The binder covered a mostly helical face of a RelE/StbE family addiction module toxin from the Patescibacteria group. This surface mixes exposed leucines and phenylalanines with polar and charged side chains, many of them basic. The binder was a nanobody of 117 residues, numbered here sequentially rather than by an antibody scheme.

Target sequence: MIEVKFTRSFKKRSLKLSRRNQQLQKNLAKQLTLFEQDPFHPSLKTHYLEGKRTHQLSIWIQNNLRALCVKRDDYYIFFDLINHDQYYH

Starting nanobody: QVQLQESGGGLVQAGGSLRLSCAASGSTSSIVVMGWYRQAPGKQRELVAVIMRDIIFYADSVKGRFTISRDNAKNTVYLQMDSLRPEDTAVYYCNAYTLGRRPADYWGQGTQVTVSS

A model of the two together, with the target as the first chain:
Amino acid sequence: MIEVKFTRSFKKRSLKLSRRNQQLQKNLAKQLTLFEQDPFHPSLKTHYLEGKRTHQLSIWIQNNLRALCVKRDDYYIFFDLINHDQYYH
Amino acid sequence: QVQLQESGGGLVQAGGSLRLSCAASGSTSSIVVMGWYRQAPGKQRELVAVIMRDIIFYADSVKGRFTISRDNAKNTVYLQMDSLRPEDTAVYYCNAYTLGRRPADYWGQGTQVTVSS
């Protein structure tokens, strides 16, 4: 199984977006579980970002929301939850 | 299938503490989220605390007073409730969300918490 970790920033963003949105909590749990099984599963719509965000992976959570991670030697670390249209700020 | 059994509710004076437990049994390996919800008479069920991996969500009304924790070896979640207030009076329900073959929510029967002034 793929090991995943979360930054403090990711946890704070997750709390902010999810505290009144139980469906987001469930979708996040579902997508992270699927990621641990197969990071490039088609349902995740996983892809590398371009431009200034090289080596960052985007996975789809719901609607326009994406979770961003980077790969380390033996784990992935998730650092942000962000709308698709905000990648390049 | 998953079964959830809550325990630890009761009557306590304001300012006191209670610790709720929820033991999960059955097909527990598919559980990806567990949490606590509560429902006071005449109100909608509301989130209290949810745990997913090491990501924890609290309702604003309980943040700093309540602590959720999980013992994966026992498939049990706990809710430590400190500095209890009369407005915390409710039936507290344990919830588990599973992914298995078909994603599903499971709910316990509930445990009454009554906080007297």
């Amino acid at each position: 199984m793929i090991e995943v970790k979360f930054t403090r920033s990711f946890k704070k963003r997750s709390l902010k977006l999810s505290r009144r949105n139980q469906q987001l909590q469930k979708n996040l749990a579902k997508q992270l579980t699927l990621f641990e099984q197969d990071p490039f599963h088609p349902s995740l719509k996983t892809h590398y970002l371009e431009g200034k965000r090289t080596h960052q992976l985007s996975i789809w959570i719901q609607n326009n929301l994406r979770a961003l991670c980077v790969k380390r030697d033996d784990y992935y670390i998730f650092f942000d939850l962000i709308n698709h249209d905000q990648y390049y700020h | 299938q998953v079964q959830l059994q809550e325990s630890g509710g009761g009557l306590v004076q304001a300012g006191g503490s209670l610790r709720l437990s929820c033991a999960a049994s059955g097909s527990t390996s598919s559980i990806v989220v567990m949490g606590w919800y509560r429902q006071a008479p005449g109100k909608q069920r509301e989130l209290v605390a949810v745990i997913m991996r090491d990501i924890i969500f609290y309702a604003d009304s309980v943040k700093g007073r309540f602590t959720i924790s999980r013992d994966n070896a026992k498939n049990t979640v706990y809710l430590q409730m400190d500095s209890l207030r009369p407005e915390d009076t409710a039936v507290y329900y344990c919830n588990a969300y599973t992914l298995g073959r078909r994603p599903a929510d499971y709910w316990g029967q509930g445990t009454q918490v009554t906080v007297s002034s």

At the outset, the nanobody's CDR2 lay over the target's F6, F10, L15, L28 and L32, with salt bridges to K11 and E36. CDR1 touched the target's A29 and T33, CDR3 reached K26, K30 and T33, and the framework met R19 and Q22.

Every structure and outcome here came from computational prediction, not from laboratory measurement. Each round edited the baseline, the best design up to that point, and was compared with it.

## Round 1: D54->Q and Y97->F

The D54->Q, Y97->F variant showed far poorer predicted binding. In the binder, D54 of CDR2 had formed a salt bridge with the target's K11, and Y97 of CDR3 had packed against the target's K26. The edits removed a charge and a hydroxyl, but the variant could not be placed reliably, and neither loss could be singled out.

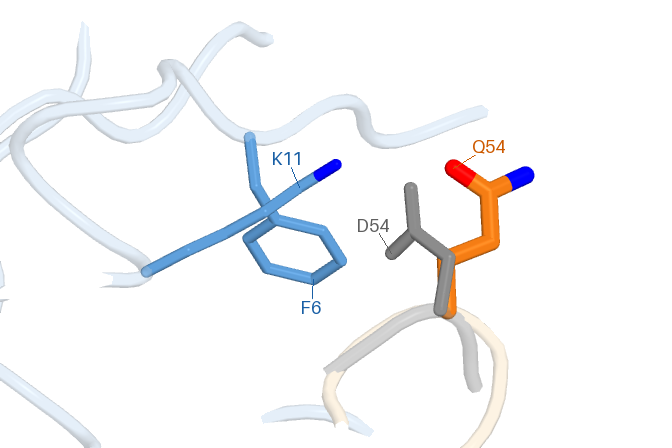
D54->Q overlaid on the baseline pose near F6 and K11, with the old side chain gray, the new one orange and target residues blue. Dashes in these pictures mark polar contacts in a single prediction; the text goes by what most predictions agree on, which may be fewer bonds.

## Round 2: Y97->E and D105->E

With Y97->E and D105->E, modelled binding fell far below the baseline. Both CDR3 residues had engaged the target's K26, the tyrosine by packing and the aspartate by a salt bridge. Glutamates might seem natural partners for a lysine, yet no dependable arrangement emerged.

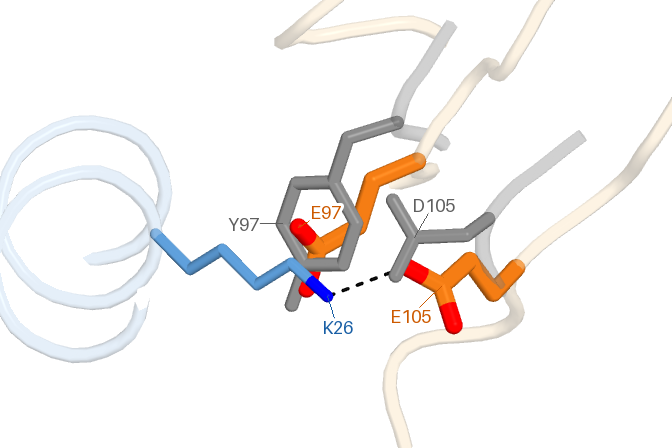
Y97->E and D105->E beside the target's K26.

## Round 3: V32->P and V33->T

For V32->P with V33->T, predicted binding deteriorated. In CDR1, V32 had rested on the target's A29 and T33, while V33 only grazed A29. Proline constrains the backbone and threonine adds polarity; either might have unsettled the loop, though the new contacts were uncertain.

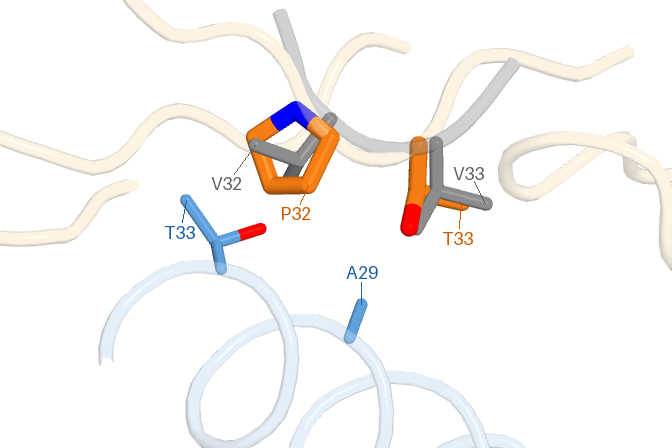
V32->P and V33->T opposite the target's A29 and T33.

## Round 4: D105->E

Alone, D105->E gave poorer computed binding. Glutamate kept the charge that had paired with the target's K26 but added a methylene, and the pose became unreliable. The salt bridge may have depended on aspartate's shorter reach.

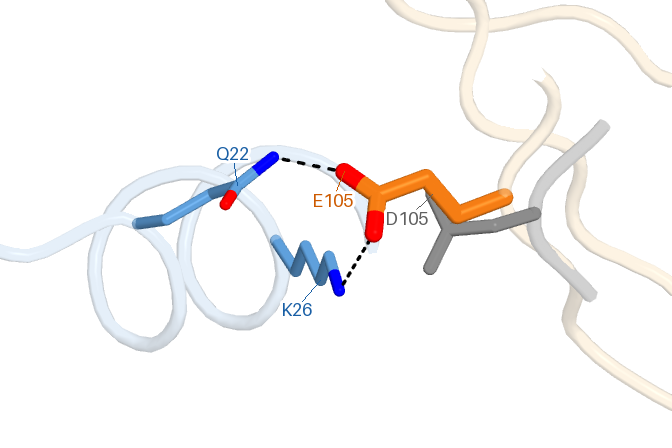
D105->E near the target's Q22 and K26.

## Round 5: F57->Y and D105->W

The F57->Y, D105->W variant was predicted to underperform the baseline by a wide margin. F57 in CDR2 had lain across the target's S14, L15, S18 and Q25. It gained a hydroxyl while the acid facing K26 became a bulky neutral ring, and without a trustworthy pose their effects were inseparable.

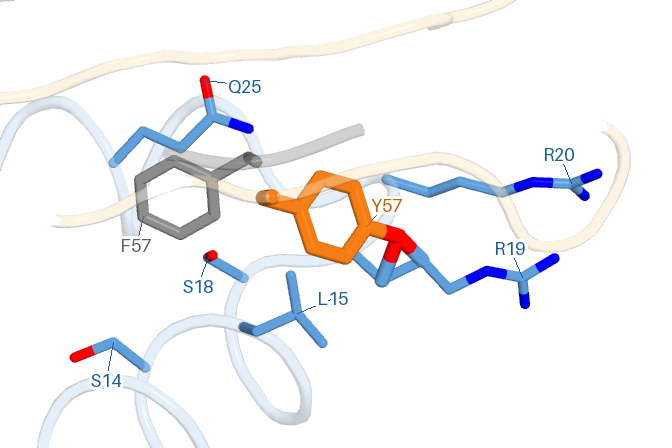
F57->Y among the target's S14, L15, S18 and Q25.

## Round 6: Y97->N

After Y97->N, expected binding deteriorated sharply, leaving no clear docking position. A tyrosine ring offers a broad surface to a lysine's aliphatic stem, and the small asparagine probably could not replace that packing on the target's K26.

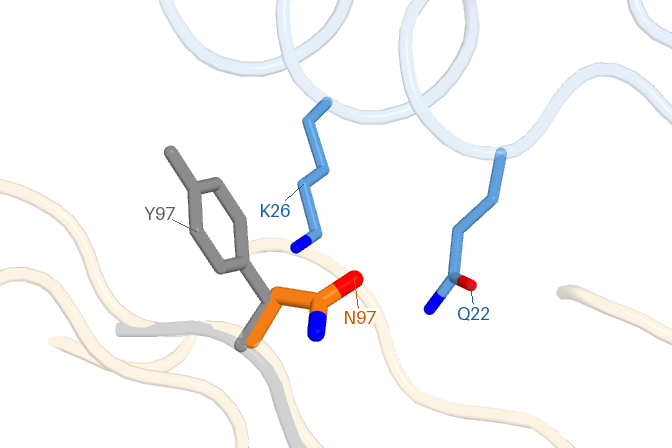
Y97->N near the target's Q22 and K26.

## Round 7: F57->W and Y97->R

Combining F57->W with Y97->R produced much poorer modelled binding. Tryptophan enlarged the ring lying on the target's L15 and its neighbours, and arginine put positive charge where tyrosine had met K26. Crowding and repulsion were both plausible, but the prediction was too uncertain to show either.

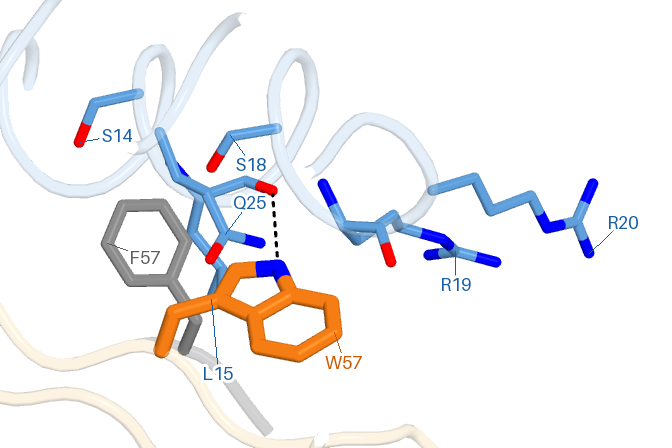
F57->W among the target's S14, L15, S18 and Q25.

## Round 8: D54->L and I55->L

With D54->L and I55->L, predicted binding roughly matched the baseline, which was retained. The binder's L54 traded the K11 salt bridge for packing on the target's F6, while L55 only brushed F6 and F10, where isoleucine had packed. The binder's M52 also lost its contact with L28, and its R53 lost F6 packing and a hydrogen bond to T33. The new hydrophobic contact may have offset these losses.

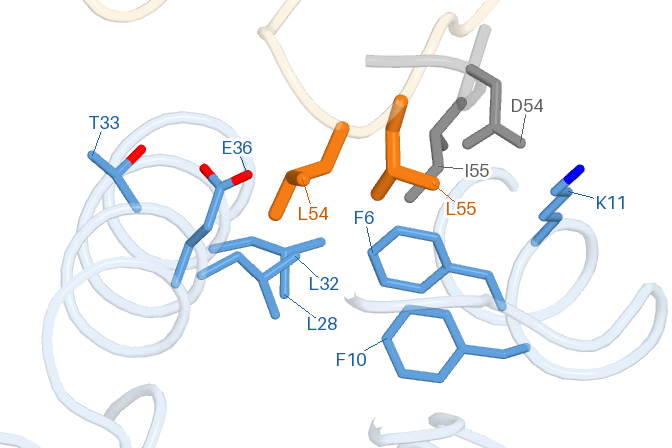
D54->L and I55->L near the target's F6, F10 and K11.

## Round 9: M52->Y and I55->D

For M52->Y with I55->D, computed binding declined and the placement became doubtful. In CDR2, M52 had packed on the target's L28 and A29, and I55 on F6 and F10. A rigid ring may have fitted badly, or a carboxylate may have been costly beside the phenylalanines.

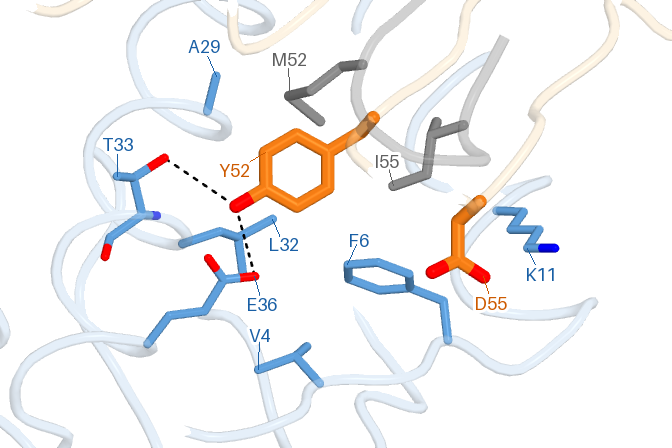
M52->Y and I55->D near the target's F6, K11, A29 and L32.

## Round 10: Y97->E

On its own, Y97->E showed far poorer predicted binding, with no credible pose. It was therefore sufficient for a loss like that in round 2. An opposite charge apparently could not substitute for the ring against the target's K26.

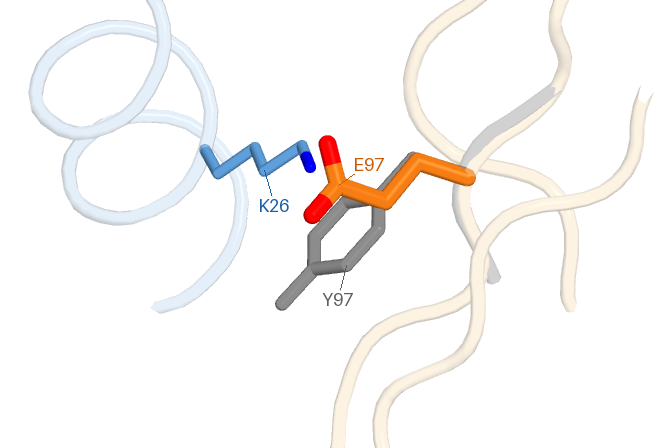
Y97->E overlaid on the baseline pose beside the target's K26.

## Round 11: V32->I and Y97->L

The V32->I, Y97->L variant fell well short of the baseline in modelled binding. One edit enlarged the valine facing the target's A29 and T33, and the other removed the aromatic ring from K26. The new contacts were unresolved. Earlier results made Y97->L the likelier cause, without isolating it.

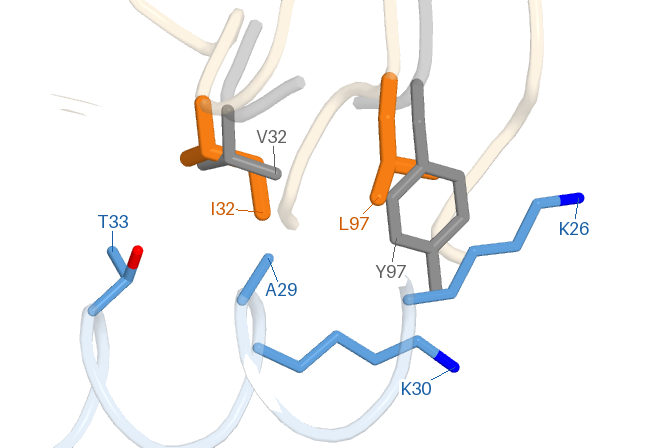
V32->I and Y97->L near the target's K26, A29, K30 and T33.

## Round 12: V32->L

With V32->L, expected binding worsened, and the binder had no well-defined position. Leucine is hydrophobic like valine but branches farther from the backbone, a shape that may have suited the target's A29 and T33 less well.

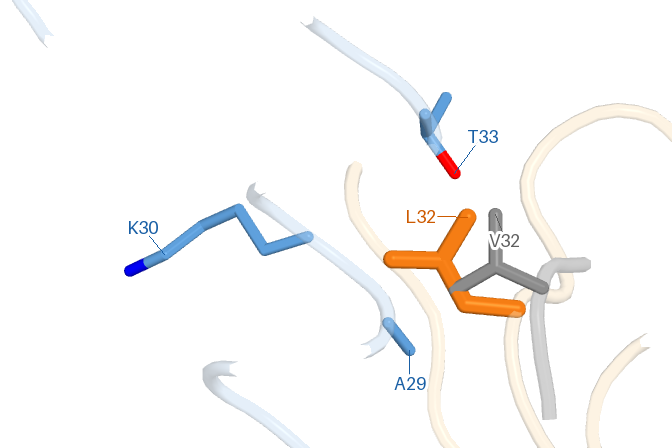
V32->L opposite the target's A29, K30 and T33.

## Round 13: V50->N and P103->T

The V50->N, P103->T variant showed far better predicted binding and became the baseline. In CDR2, N50 packed on the target's Q25, which valine had scarcely reached. In CDR3, T103 packed on K30, where proline had made no steady contact.

Elsewhere in the binder, V33 gained packing on the target's K26, Y37 a hydrogen bond to K26, and L47 a backbone hydrogen bond to Q22. The binder's V32 lost touch with T33, and its F57 with S14 and Q25. This suggested that the nanobody had reseated itself around the target's polar side chains, though neither edit could be credited separately.

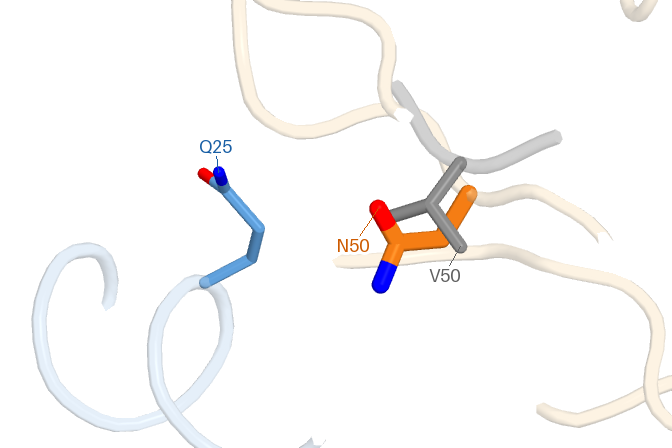
V50->N beside the target's Q25.

## Round 14: R53->A and Y97->L

R53->A with Y97->L left modelled binding far behind the new baseline. R53 in CDR2 had packed on the target's F6, hydrogen-bonded to T33 and formed a salt bridge with E36, a combination beyond alanine's reach. The ring at K26 was removed too, and the ill-defined complex left the individual costs unknown.

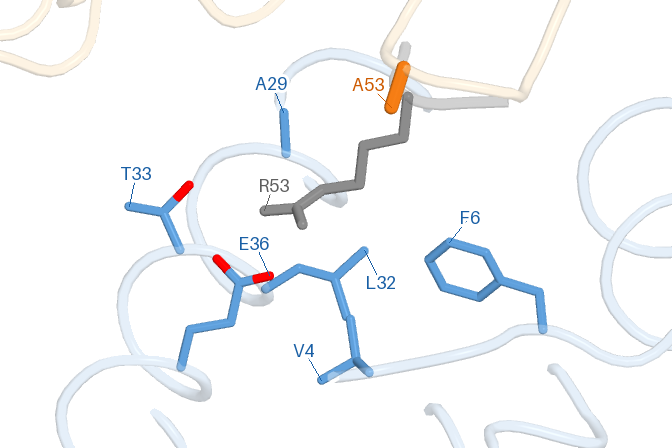
R53->A overlaid on the baseline pose near the target's F6, T33 and E36.

## Round 15: M52->N and I55->M

With M52->N and I55->M, predicted binding improved, and both edits were carried forward. The binder's M52 had packed on the target's L28, A29 and L32. N52 kept A29, packed on Q25, and hydrogen-bonded to both the backbone and side chain of that glutamine.

The binder's M55 retained isoleucine's packing on F6, F10 and K11 and exchanged L15 for L28. The pair may have worked together, the amide supplying polar bonds while the flexible methionine covered the leucine it had left.

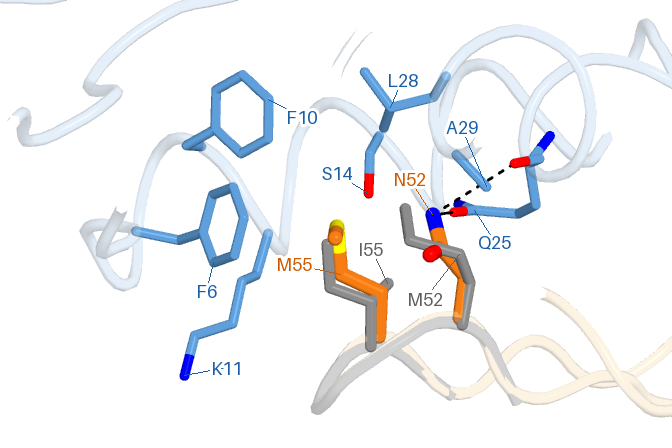
M52->N and I55->M near the target's F6, F10, Q25, L28 and A29.

## Round 16: R53->K and F57->Q

The R53->K, F57->Q variant showed much poorer computed binding. The binder's K53 kept the salt bridge to the target's E36 but lost the T33 hydrogen bond and the packing on F6 and L32. Its Q57 hydrogen-bonded to the backbone of S18, replacing phenylalanine's packing on L15, S18 and R19.

The binder's V32 moved from A29 to T33 and its L99 gained L34, while L47 and N52 lost their backbone hydrogen bonds to Q22 and Q25. Preserving charge apparently did not make up for the combined losses.

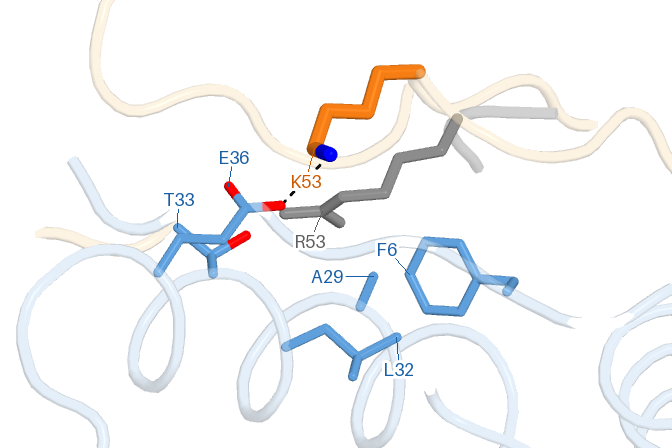
R53->K near the target's F6, L32, T33 and E36.

## Round 17: V32->I

V32->I was predicted to outperform the baseline and was kept. Valine had packed only on the target's A29; isoleucine also reached K30 and T33, and the binder's L99 gained L34. Unlike leucine, isoleucine adds reach while keeping valine's beta branch, which may explain the fit. The same edit had appeared in round 11, but alongside Y97->L and on an earlier baseline.

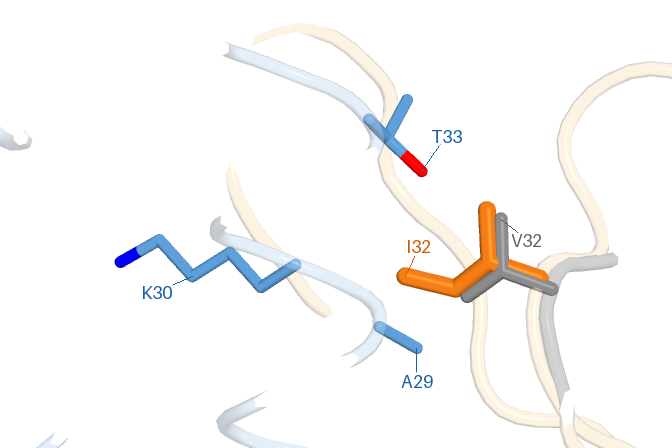
V32->I opposite the target's A29, K30 and T33.

## Round 18: D54->E

After D54->E, expected binding held about steady, and the baseline kept its aspartate. Glutamate preserved the salt bridge with the target's K11 and added packing on it, but the binder's M55 lost F10 and L28. The gain and loss may have cancelled.

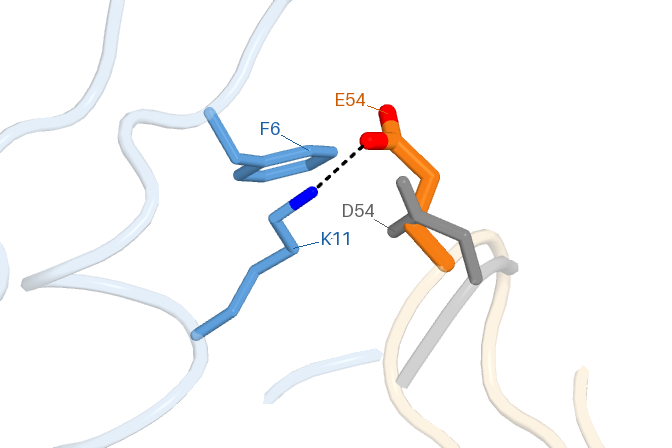
D54->E near the target's F6 and K11.

## What this target wants

The best design came from round 17 and carried V32->I, V50->N, M52->N, I55->M and P103->T. It had a confidently modelled interface and far better predicted binding than the starting nanobody.

Final nanobody: QVQLQESGGGLVQAGGSLRLSCAASGSTSSIIVMGWYRQAPGKQRELVANINRDMIFYADSVKGRFTISRDNAKNTVYLQMDSLRPEDTAVYYCNAYTLGRRTADYWGQGTQVTVSS

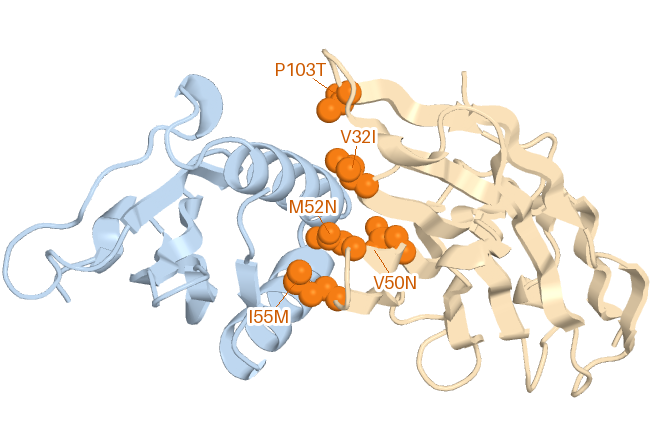
The final complex, with the target pale blue, the binder pale orange and side chains that differ from the start shown as orange spheres.

The predictions favored a binder that surrounded the target's K26, using the Y97 ring, the short acid D105, packing from V33, and hydrogen bonds from Y37 and N95. Every variant that replaced Y97 fared far worse, although only asparagine and glutamate were tested alone. Lengthening D105 was also unfavorable.

In CDR2, they favored asparagines at 50 and 52 facing the target's Q25, and a flexible hydrophobe at 55 over F6, F10 and L28, with the caveat that these arrived in paired edits. The binder's R53, spanning F6, L32, T33 and E36, and its F57, lying on L15, S18 and R19, appeared worth preserving, though neither was changed alone. Position 54 looked more tolerant, and the binder's D60 supplied a salt bridge to R19.

Along the target's A29, K30, T33 and L34, the predictions favored close packing from the binder's I32, L99 and T103, and disfavored leucine at 32 in the starting background. Across this surface, they argued against giving up well-fitted packing for charge or hydrogen bonding alone.